Side-chain requirements of a minibinder against MOB kinase activator 3C

The site on MOB kinase activator 3C posed a problem of mixed chemistry. Its helices and loops placed hydrophobic side chains among charged and polar ones, so a binder had to cover nonpolar surface while leaving nearby polar groups either partnered or open to water.

Target sequence: MALCLKQVFSKDKTFRPRKRFEPGTQRFELYKKAQASLKSGLDLRSVVRLPPGENIDDWIAVHVVDFFNRINLIYGTMAERCSETSCPVMAGGPRYEYRWQDERQYRRPAKLSAPRYMALLMDWIESLINDEDVFPTRVGVPFPKNFQQVCTKILTRLFRVFVHVYIHHFDSILSMGAEAHVNTCYKHFYYFIREFSLVDQRELEPLREMTERICH

Starting sequence of the 63-residue minibinder: KMTFKEYIKEYLKKNAGSPSSKSSKSDLVELLFEGAYDYFILNGDVDLKEAYSLLKDFIKELK

Folding the sequences together gives this model.
């Protein structure tokens, strides 16, 4: 299994979006409602609000999966520019260093390159989204009591992807013409985490000035 | 059964309108990302390097 991926690039062995929304399910319909609202031209602050009658954990679950996949795609388009050479330490400029910690190989916080950090992060989020004990998909199975804590950790780490991309790879964003797309994804993400108080405000400091400019 | 490339072409056809009507490079890039994402949701596994290569090719064709 692992050996057939030896020629696969560097650190992103089997990076791909995971479809968590099976057609015909309530969660897929909620996803479709969220996407339709996003395209409506309404203010993003309005778009992120919990629809009447919907369960907050379902709403959060839909958005976490959506943000994961969209941020994954954004990073993937510039991943060849994010190398062990260009980004030997996962960082948000000279002031912020991000160390990786998990319950497996990196029980103590480890200083890793940006591409290594991103690969571990995406694998870690994917494993949580696919874990039925964390993101249950069966009708009538409740979310775990710590669901929102898990989502906070996911979203805090996803925010760091925005930090790294904006600070270290903005030239790539501009050369593709993707600034408006990335900004819209970031604004949506920002308004969502603020609406539900899912990320500590101190974690948002690395992009505070940019956020004030584009989010008003 | 559409391929990624076929899907993106149809997506642009539906959503971009006339090429001369006002679509900036930025607007078309936005549609390319949205179309790519829509395809991922429908079909699951998509090779990101192939997706990126096709996006770059479409962007070049905008000029």
């Amino acid at each position: 299994m692992a050996l057939c991926l030896k020629q696969v690039f560097s650190k992103d062995k089997t990076f791909r979006p995971r479809k968590r929304f099976e057609p015909g399910t309530q969660r897929f319909e909620l996803y479709k409602k969220a996407q339709a609202s996003l395209k409506s031209g309404l203010d993003l602050r309005s778009v992120v609000r919990l629809p009447p009658g919907e369960n907050i954990d379902d709403w959060i679950a839909v958005h976490v999966v959506d943000f994961f996949n969209r941020i994954n795609l954004i990073y993937g388009t510039m991943a060849e520019r994010c190398s062990e050479t260009s980004c030997p330490v996962m960082a948000g400029g000279p002031r912020y260093e991000y160390r990786w910690q998990d319950e497996r190989q990196y029980r103590r916080p480890a200083k890793l390159s940006a591409p290594r950090y991103m690969a571990l992060l995406m694998d870690w989020i994917e494993s949580l989204i696919n874990d039925e004990d964390v993101f249950p998909t069966r009708v009538g199975v409740p979310f775990p009591k710590n669901f929102q804590q898990v989502c906070t950790k996911i979203l805090t780490r996803l925010f760091r992807v925005f930090v790294h991309v904006y600070i270290h790879h903005f030239d790539s964003i501009l050369s593709m013409g993707a600034e408006a797309h990335v900004n819209t994804c970031y604004k949506h993400f920002y308004y969502f985490i603020r609406e539900f108080s899912l990320v500590d405000q101190r974690e948002l400091e690395p992009l505070r000035e940019m956020t004030e400019r584009i989010c008003h | 059964k559409m391929t990624f490339k076929e899907y993106i072409k149809e997506y642009l056809k539906k959503n971009a309108g006339s090429p001369s009507s006002k679509s900036s490079k930025s607007d078309l890039v936005e549609l390319l990302f949205e179309g790519a994402y829509d395809y991922f949701i429908l079909n699951g596994d998509v090779d990101l390097k192939e997706a990126y290569s096709l996006l770059k090719d479409f962007i070049k064709e905008l000029k």

In the starting model, binder helix 2 supplied most of the interface. Its F33 lay against target L73, I74, T77 and H181, its E34 formed a salt bridge with target R70, and its Y37 was hydrogen-bonded to target D66. Binder helix 3 added contacts through L48 and Y52. Every effect was inferred by comparing predicted interfaces, so structures and outcomes alike were computed rather than measured. Each mutant was made from, and compared with, the best binder at that stage, termed the parent sequence.

1. In the model, L48V/K49S rendered the binder about as sticky toward the target as before. In binder helix 3, L48 had rested on target F15 and L73, whereas the shorter valine met target R16. Binder K49 had only grazed target D12, and serine remained similarly peripheral. The new valine contact may have offset those lost, and the parent sequence was kept.

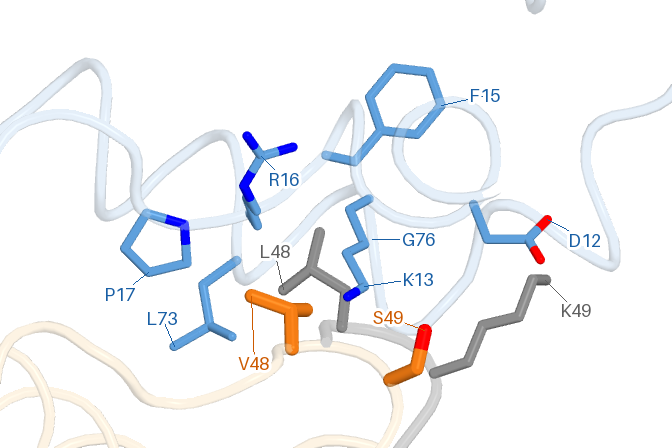
L48V/K49S near target D12, F15, R16 and L73, with old side chains in gray, new ones in orange and target residues in blue. Each close-up shows one of several predicted models, with close polar atoms joined by dashes; only those that persist from model to model count as bonds in the text.

2. With F33G/E34F, the binder was predicted to hold the target far less firmly. These helix 2 mutations removed both the ring that lay against target L73, I74, T77 and H181 and the carboxylate that paired with target R70. The mutant could not be placed reliably on the target, so its contacts were unknown. Either loss, or the tendency of glycine to destabilize a helix, could have been responsible.

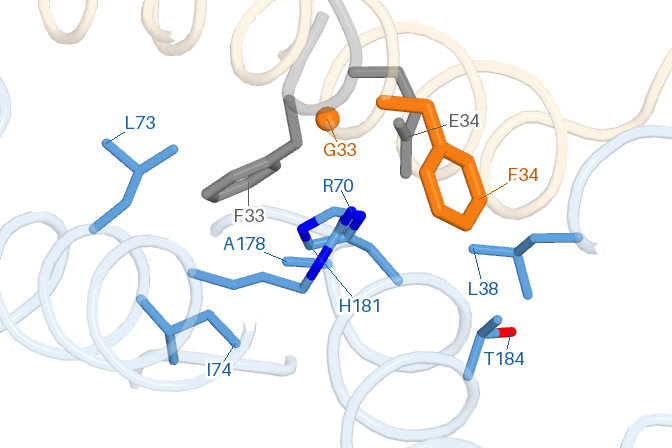
F33G/E34F with target R70, L73, I74 and H181.

3. Versus the parent sequence, V29L/Y37F/L48Y was expected to bind far worse. Binder V29 had sat against target G177 and A178, and binder L48 against target F15 and L73, and both were enlarged. Y37F also deleted the hydroxyl that bonded to target D66. No dependable binding arrangement emerged, leaving crowding and the missing hydrogen bond as possible but inseparable causes.

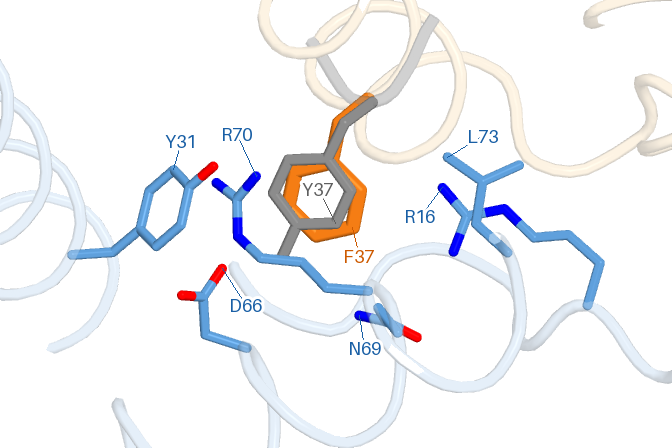
Y37F with target Y31, D66, N69, R70 and L73.

4. In the prediction, F40I made the binder far stickier toward the target, and this mutant became the parent sequence. The helix 2 phenylalanine had leaned on target P17 and L73, while isoleucine merely brushed target N69. One turn away, binder Y37 gave up its hydrogen bond to target D66, settled against target L73 and H181, and formed a hydrogen bond to that histidine. The smaller residue therefore appeared to help indirectly, perhaps by leaving the tyrosine room to adopt a better position.

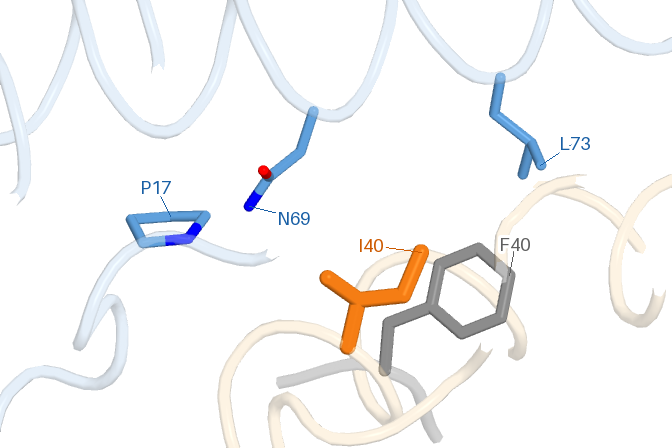
F40I with target P17, N69 and L73.

5. With I41G/Y52V, the modelled binder held the target more firmly, and both mutations were carried forward. In binder helix 2, I41 had contacted target F21 and Y31, whereas glycine scarcely reached target K19 and Y31. In helix 3, valine kept the tyrosine's contact with target G76 but not with T77. Binder L48 gained contact with target L73, and binder Y37 left target N69. Reduced bulk may have let the helices seat more comfortably, although neither mutation was tested alone.

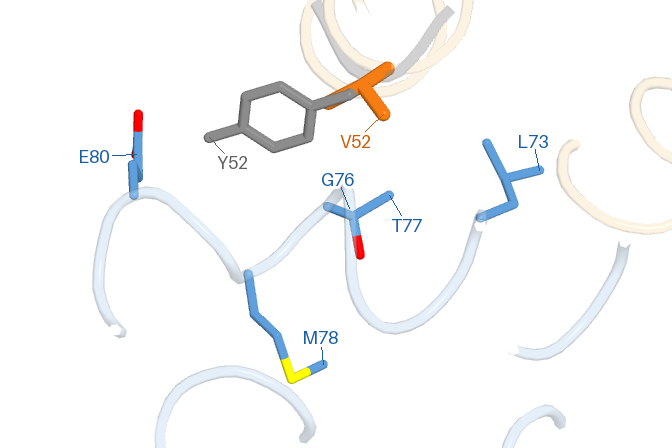
Y52V with target L73, G76, T77 and E80.

6. Compared with the parent sequence, G44I/D47I bound far worse in the model. Both positions lay in the binder loop between helices 2 and 3. G44 had skimmed target R16 through K19, but its replacement found no stable partner. Binder D47 had grazed target F15, and I47 instead rested on target T14, while binder K25 gained contact with target M176. These additions did not compensate, possibly because the loop needed a backbone shape that β-branched isoleucine adopts poorly.

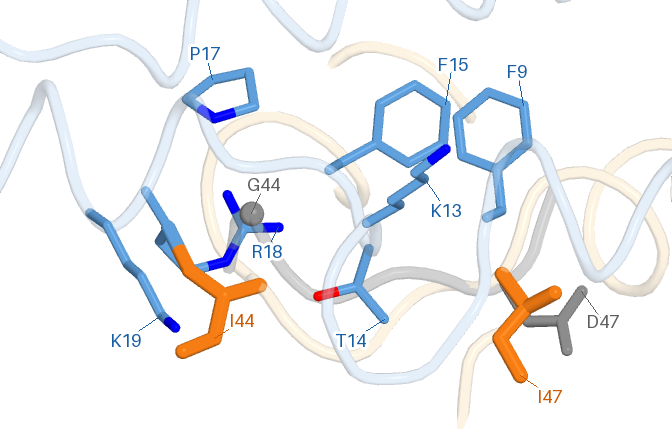
G44I/D47I with target T14, F15, P17, R18 and K19.

7. As computed, I40W left the binder less sticky toward the target. In the parent sequence, binder I40 now lay against target P17 and N69, whereas tryptophan reached target L73. Binder Y37 gained a hydrogen bond to the backbone of target R70, but the salt bridge between binder D45 and target R16 disappeared. Both aromatic residues tried at position 40 thus contacted target L73 and fared worse than isoleucine, suggesting that a large ring there disturbed neighboring interactions.

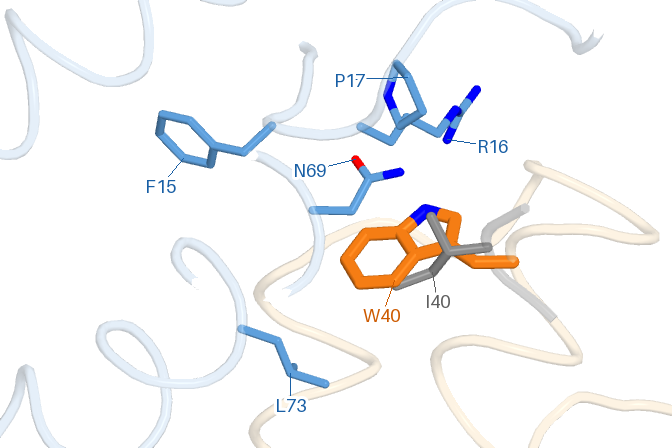
I40W with target R16, P17, N69 and L73.

8. With D38N/D47P/L48D, the binder was expected to grip the target less firmly. Neutral asparagine at binder position 38, in helix 2, lost the salt bridge to target K39, and the loop proline touched target F15 as lightly as aspartate had. At binder position 48, hydrophobic contact with target F15 and L73 gave way to a hydrogen bond with target N72. That bond may not have repaid the cost of placing a charge beside nonpolar surface, though the lost salt bridge could also have mattered.

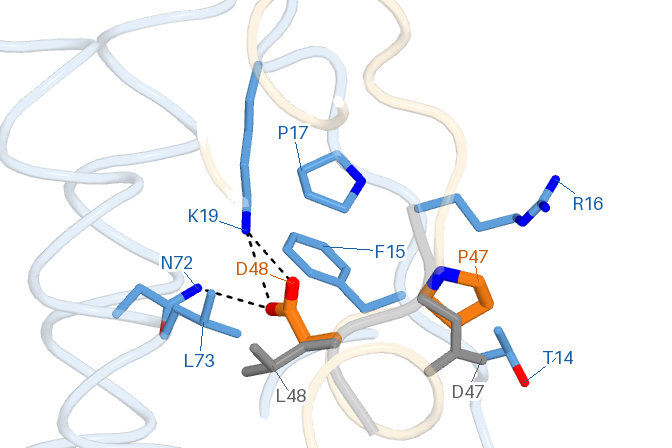
D47P/L48D with target T14, F15, N72 and L73.

9. Against the parent sequence, A36L/L42F/G44A was predicted to bind much worse. In binder helix 2, leucine pressed on target L73, which A36 had hardly reached, and phenylalanine met target F28 in place of the backbone hydrogen bond from L42 to target K19. The loop alanine kept only a faint contact with target R18. The binder shifted as a whole, separating its D45 from target R16 and its L48 from target F15. Added bulk plausibly displaced it, but no single mutation could be blamed.

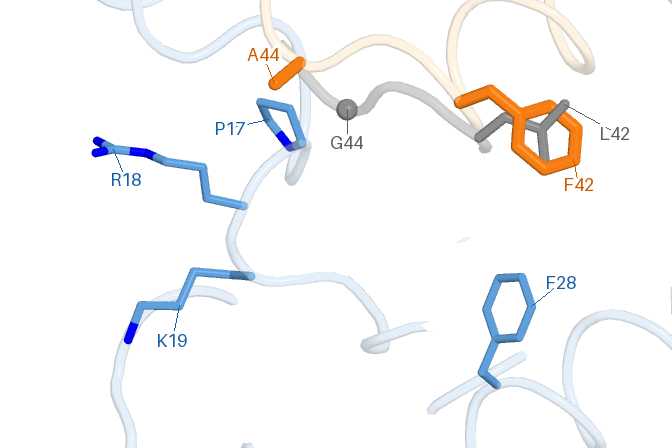
L42F/G44A with target P17, R18, K19 and F28.

10. In the model, Y37F/I40L/V46I rendered the binder far less sticky toward the target. Binder Y37 had lain against target R70, L73 and H181 and hydrogen-bonded to the histidine. Lacking the hydroxyl, phenylalanine sat instead against target D66, N69 and R70. Binder L40 retained target P17 but not N69, and loop position 46 stayed marginal. Loss of the tyrosine's anchoring bond was a plausible cause, although the accompanying mutations prevented a firm assignment.

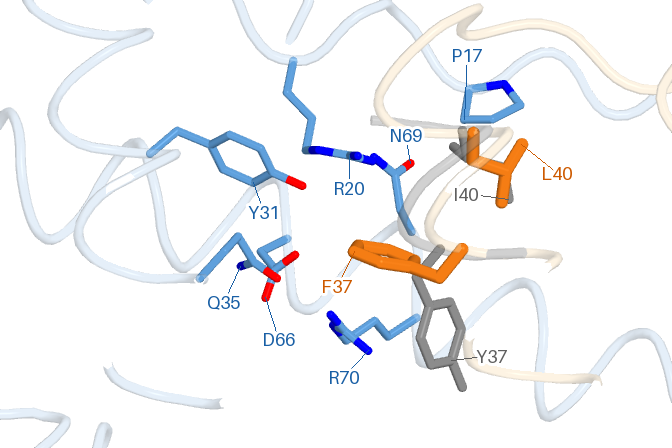
Y37F/I40L with target P17, D66, N69 and R70.

11. With E34D/Y37Q/L48V, the predicted hold on the target was far weaker. Aspartate preserved the salt bridge to target R70, but glutamine bonded to target D66 and, while still touching R70, abandoned target L73 and H181. Valine kept target F15 without reaching L73, and binder E30 lost its hydrogen bond to target H181. Since L48V had been tolerated in an earlier background, the missing tyrosine was the likelier, though unproven, cause.

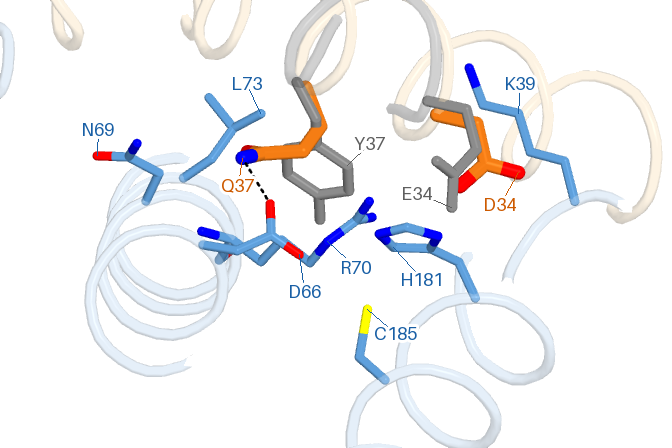
E34D/Y37Q with target D66, R70, L73 and H181.

12. Versus the parent sequence, E30T/D47S/K56L was computed to bind better, and it became the new parent sequence. In binder helix 2, threonine gave up the glutamate's hydrogen bond to target H181, while binder E34 came to rest against that histidine. The loop serine lightly touched target K13 and T14 as well as F15. In helix 3, leucine stayed on target T77 but lost the lysine's hydrogen bond to its backbone and the salt bridge to target E80. Binder N43 gained a hydrogen bond to the backbone of target F21, and binder K49 met target D12. Polar pairs compete with water, so those surrendered may have been worth less than the contacts gained.

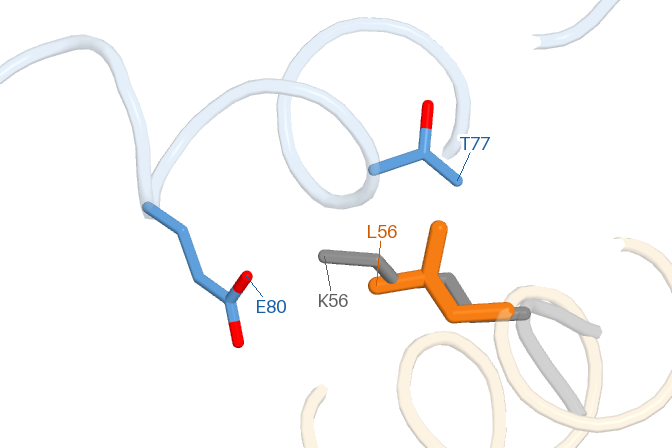
K56L with target T77 and E80.

13. In the prediction, A16L made the binder neither appreciably more nor less sticky toward the target. This binder loop position had no persistent contact with the target as either alanine or leucine, so the added hydrophobic surface presumably had nothing to engage. The mutation was not retained.

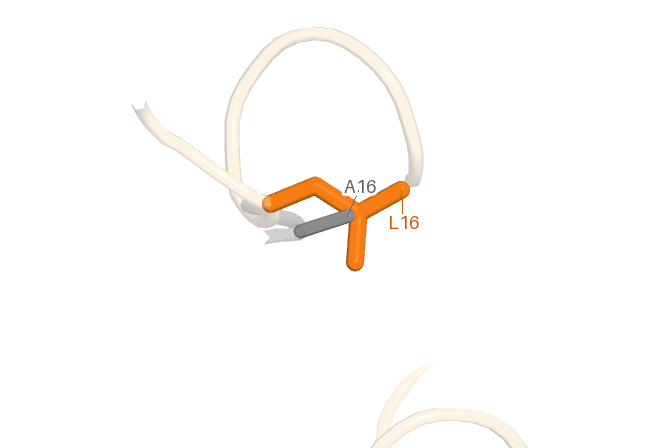
A16L, with no target residue close enough to be drawn.

14. With G41L/K60E, the modelled binder held the target less firmly. Where glycine had only skirted target F28 and Y31, leucine lay against Y31 and made a backbone hydrogen bond to target R16. Position 60, in binder helix 3, had no lasting target contact in either form. Binder T30 replaced E34 against target H181, and binder Y37 lost its contact with target L73 and its bond to H181, returning to target D66. This reversed the switch seen with F40I, suggesting that bulk at position 41 won local contact at the tyrosine's expense.

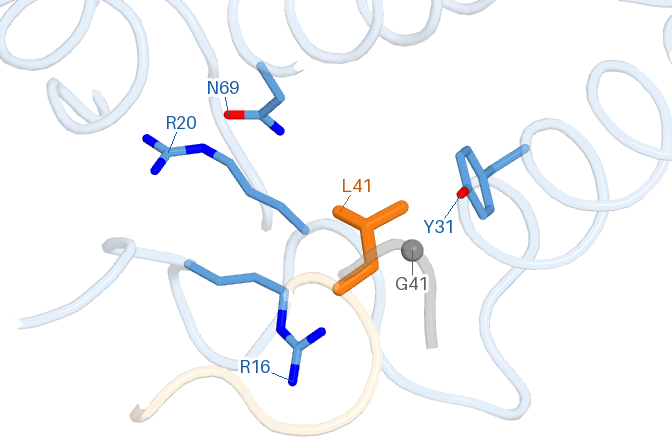
G41L with target R16, R20, Y31 and N69.

15. Relative to the parent sequence, F33A/S47T/L56V was predicted to bind far worse. Alanine retained only target H181 from the surface that binder F33 had covered, losing target L73, I74 and T77. Binder T47 settled on target T14, and binder V56 still met target T77. The binder shifted, bringing its K25 onto target M176 and G177 but separating its E34, I40 and N43 from target H181, N69 and F21, respectively. Removal of the ring probably dominated, consistent with the mutant containing F33G, although neither replacement was tested alone.

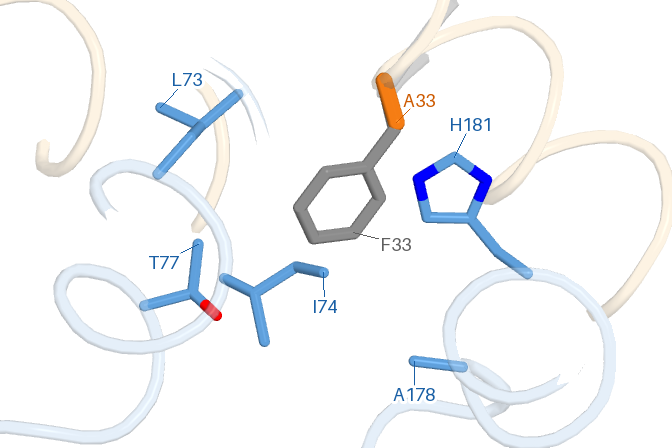
F33A with target L73, I74, T77, A178 and H181.

The best design overall was mutant 12, which carried E30T/F40I/I41G/D47S/Y52V/K56L relative to the start. It was predicted to bind far better than the starting design, and its interface was modelled with confidence.

Final sequence: KMTFKEYIKEYLKKNAGSPSSKSSKSDLVTLLFEGAYDYIGLNGDVSLKEAVSLLLDFIKELK

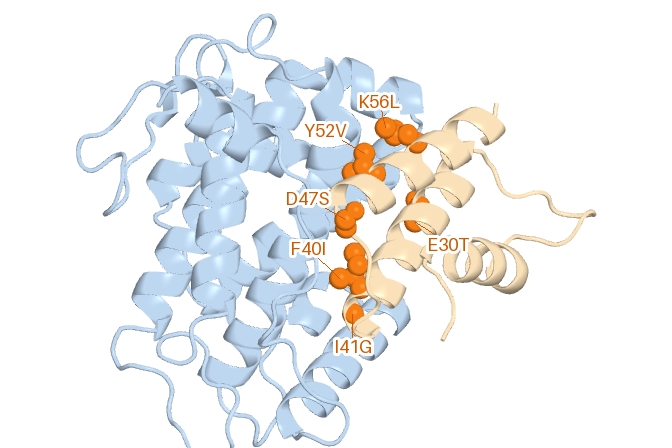
The whole final complex, with the target in pale blue, the binder in pale orange and side chains that differ from the start as orange spheres.

Taken together, the predictions favored an interface centered on two aromatic residues of binder helix 2: phenylalanine at 33, covering target L73, I74, T77 and H181, and tyrosine at 37, with its ring on target R70 and L73 and its hydroxyl bonded to H181. Around this center, acidic binder residues at 34, 38 and 45 paired with target R70, K39 and R16, respectively. Binder helix 3 contributed aliphatic side chains, with L48 on target F15 and L73, and V52, L55, L56 and I59 on target G76, L73, T77 and M176, respectively.

The predictions also favored modest bulk beside the aromatic pair, most clearly isoleucine rather than a ring at binder position 40. On the weaker evidence of combined mutations, they favored glycine at binder positions 41 and 44, and disfavored removing the ring at 33, replacing the tyrosine at 37, placing a charge at 48, or enlarging 36, 42 and 44 together. A new local contact was generally a poor exchange when it displaced the interactions around it.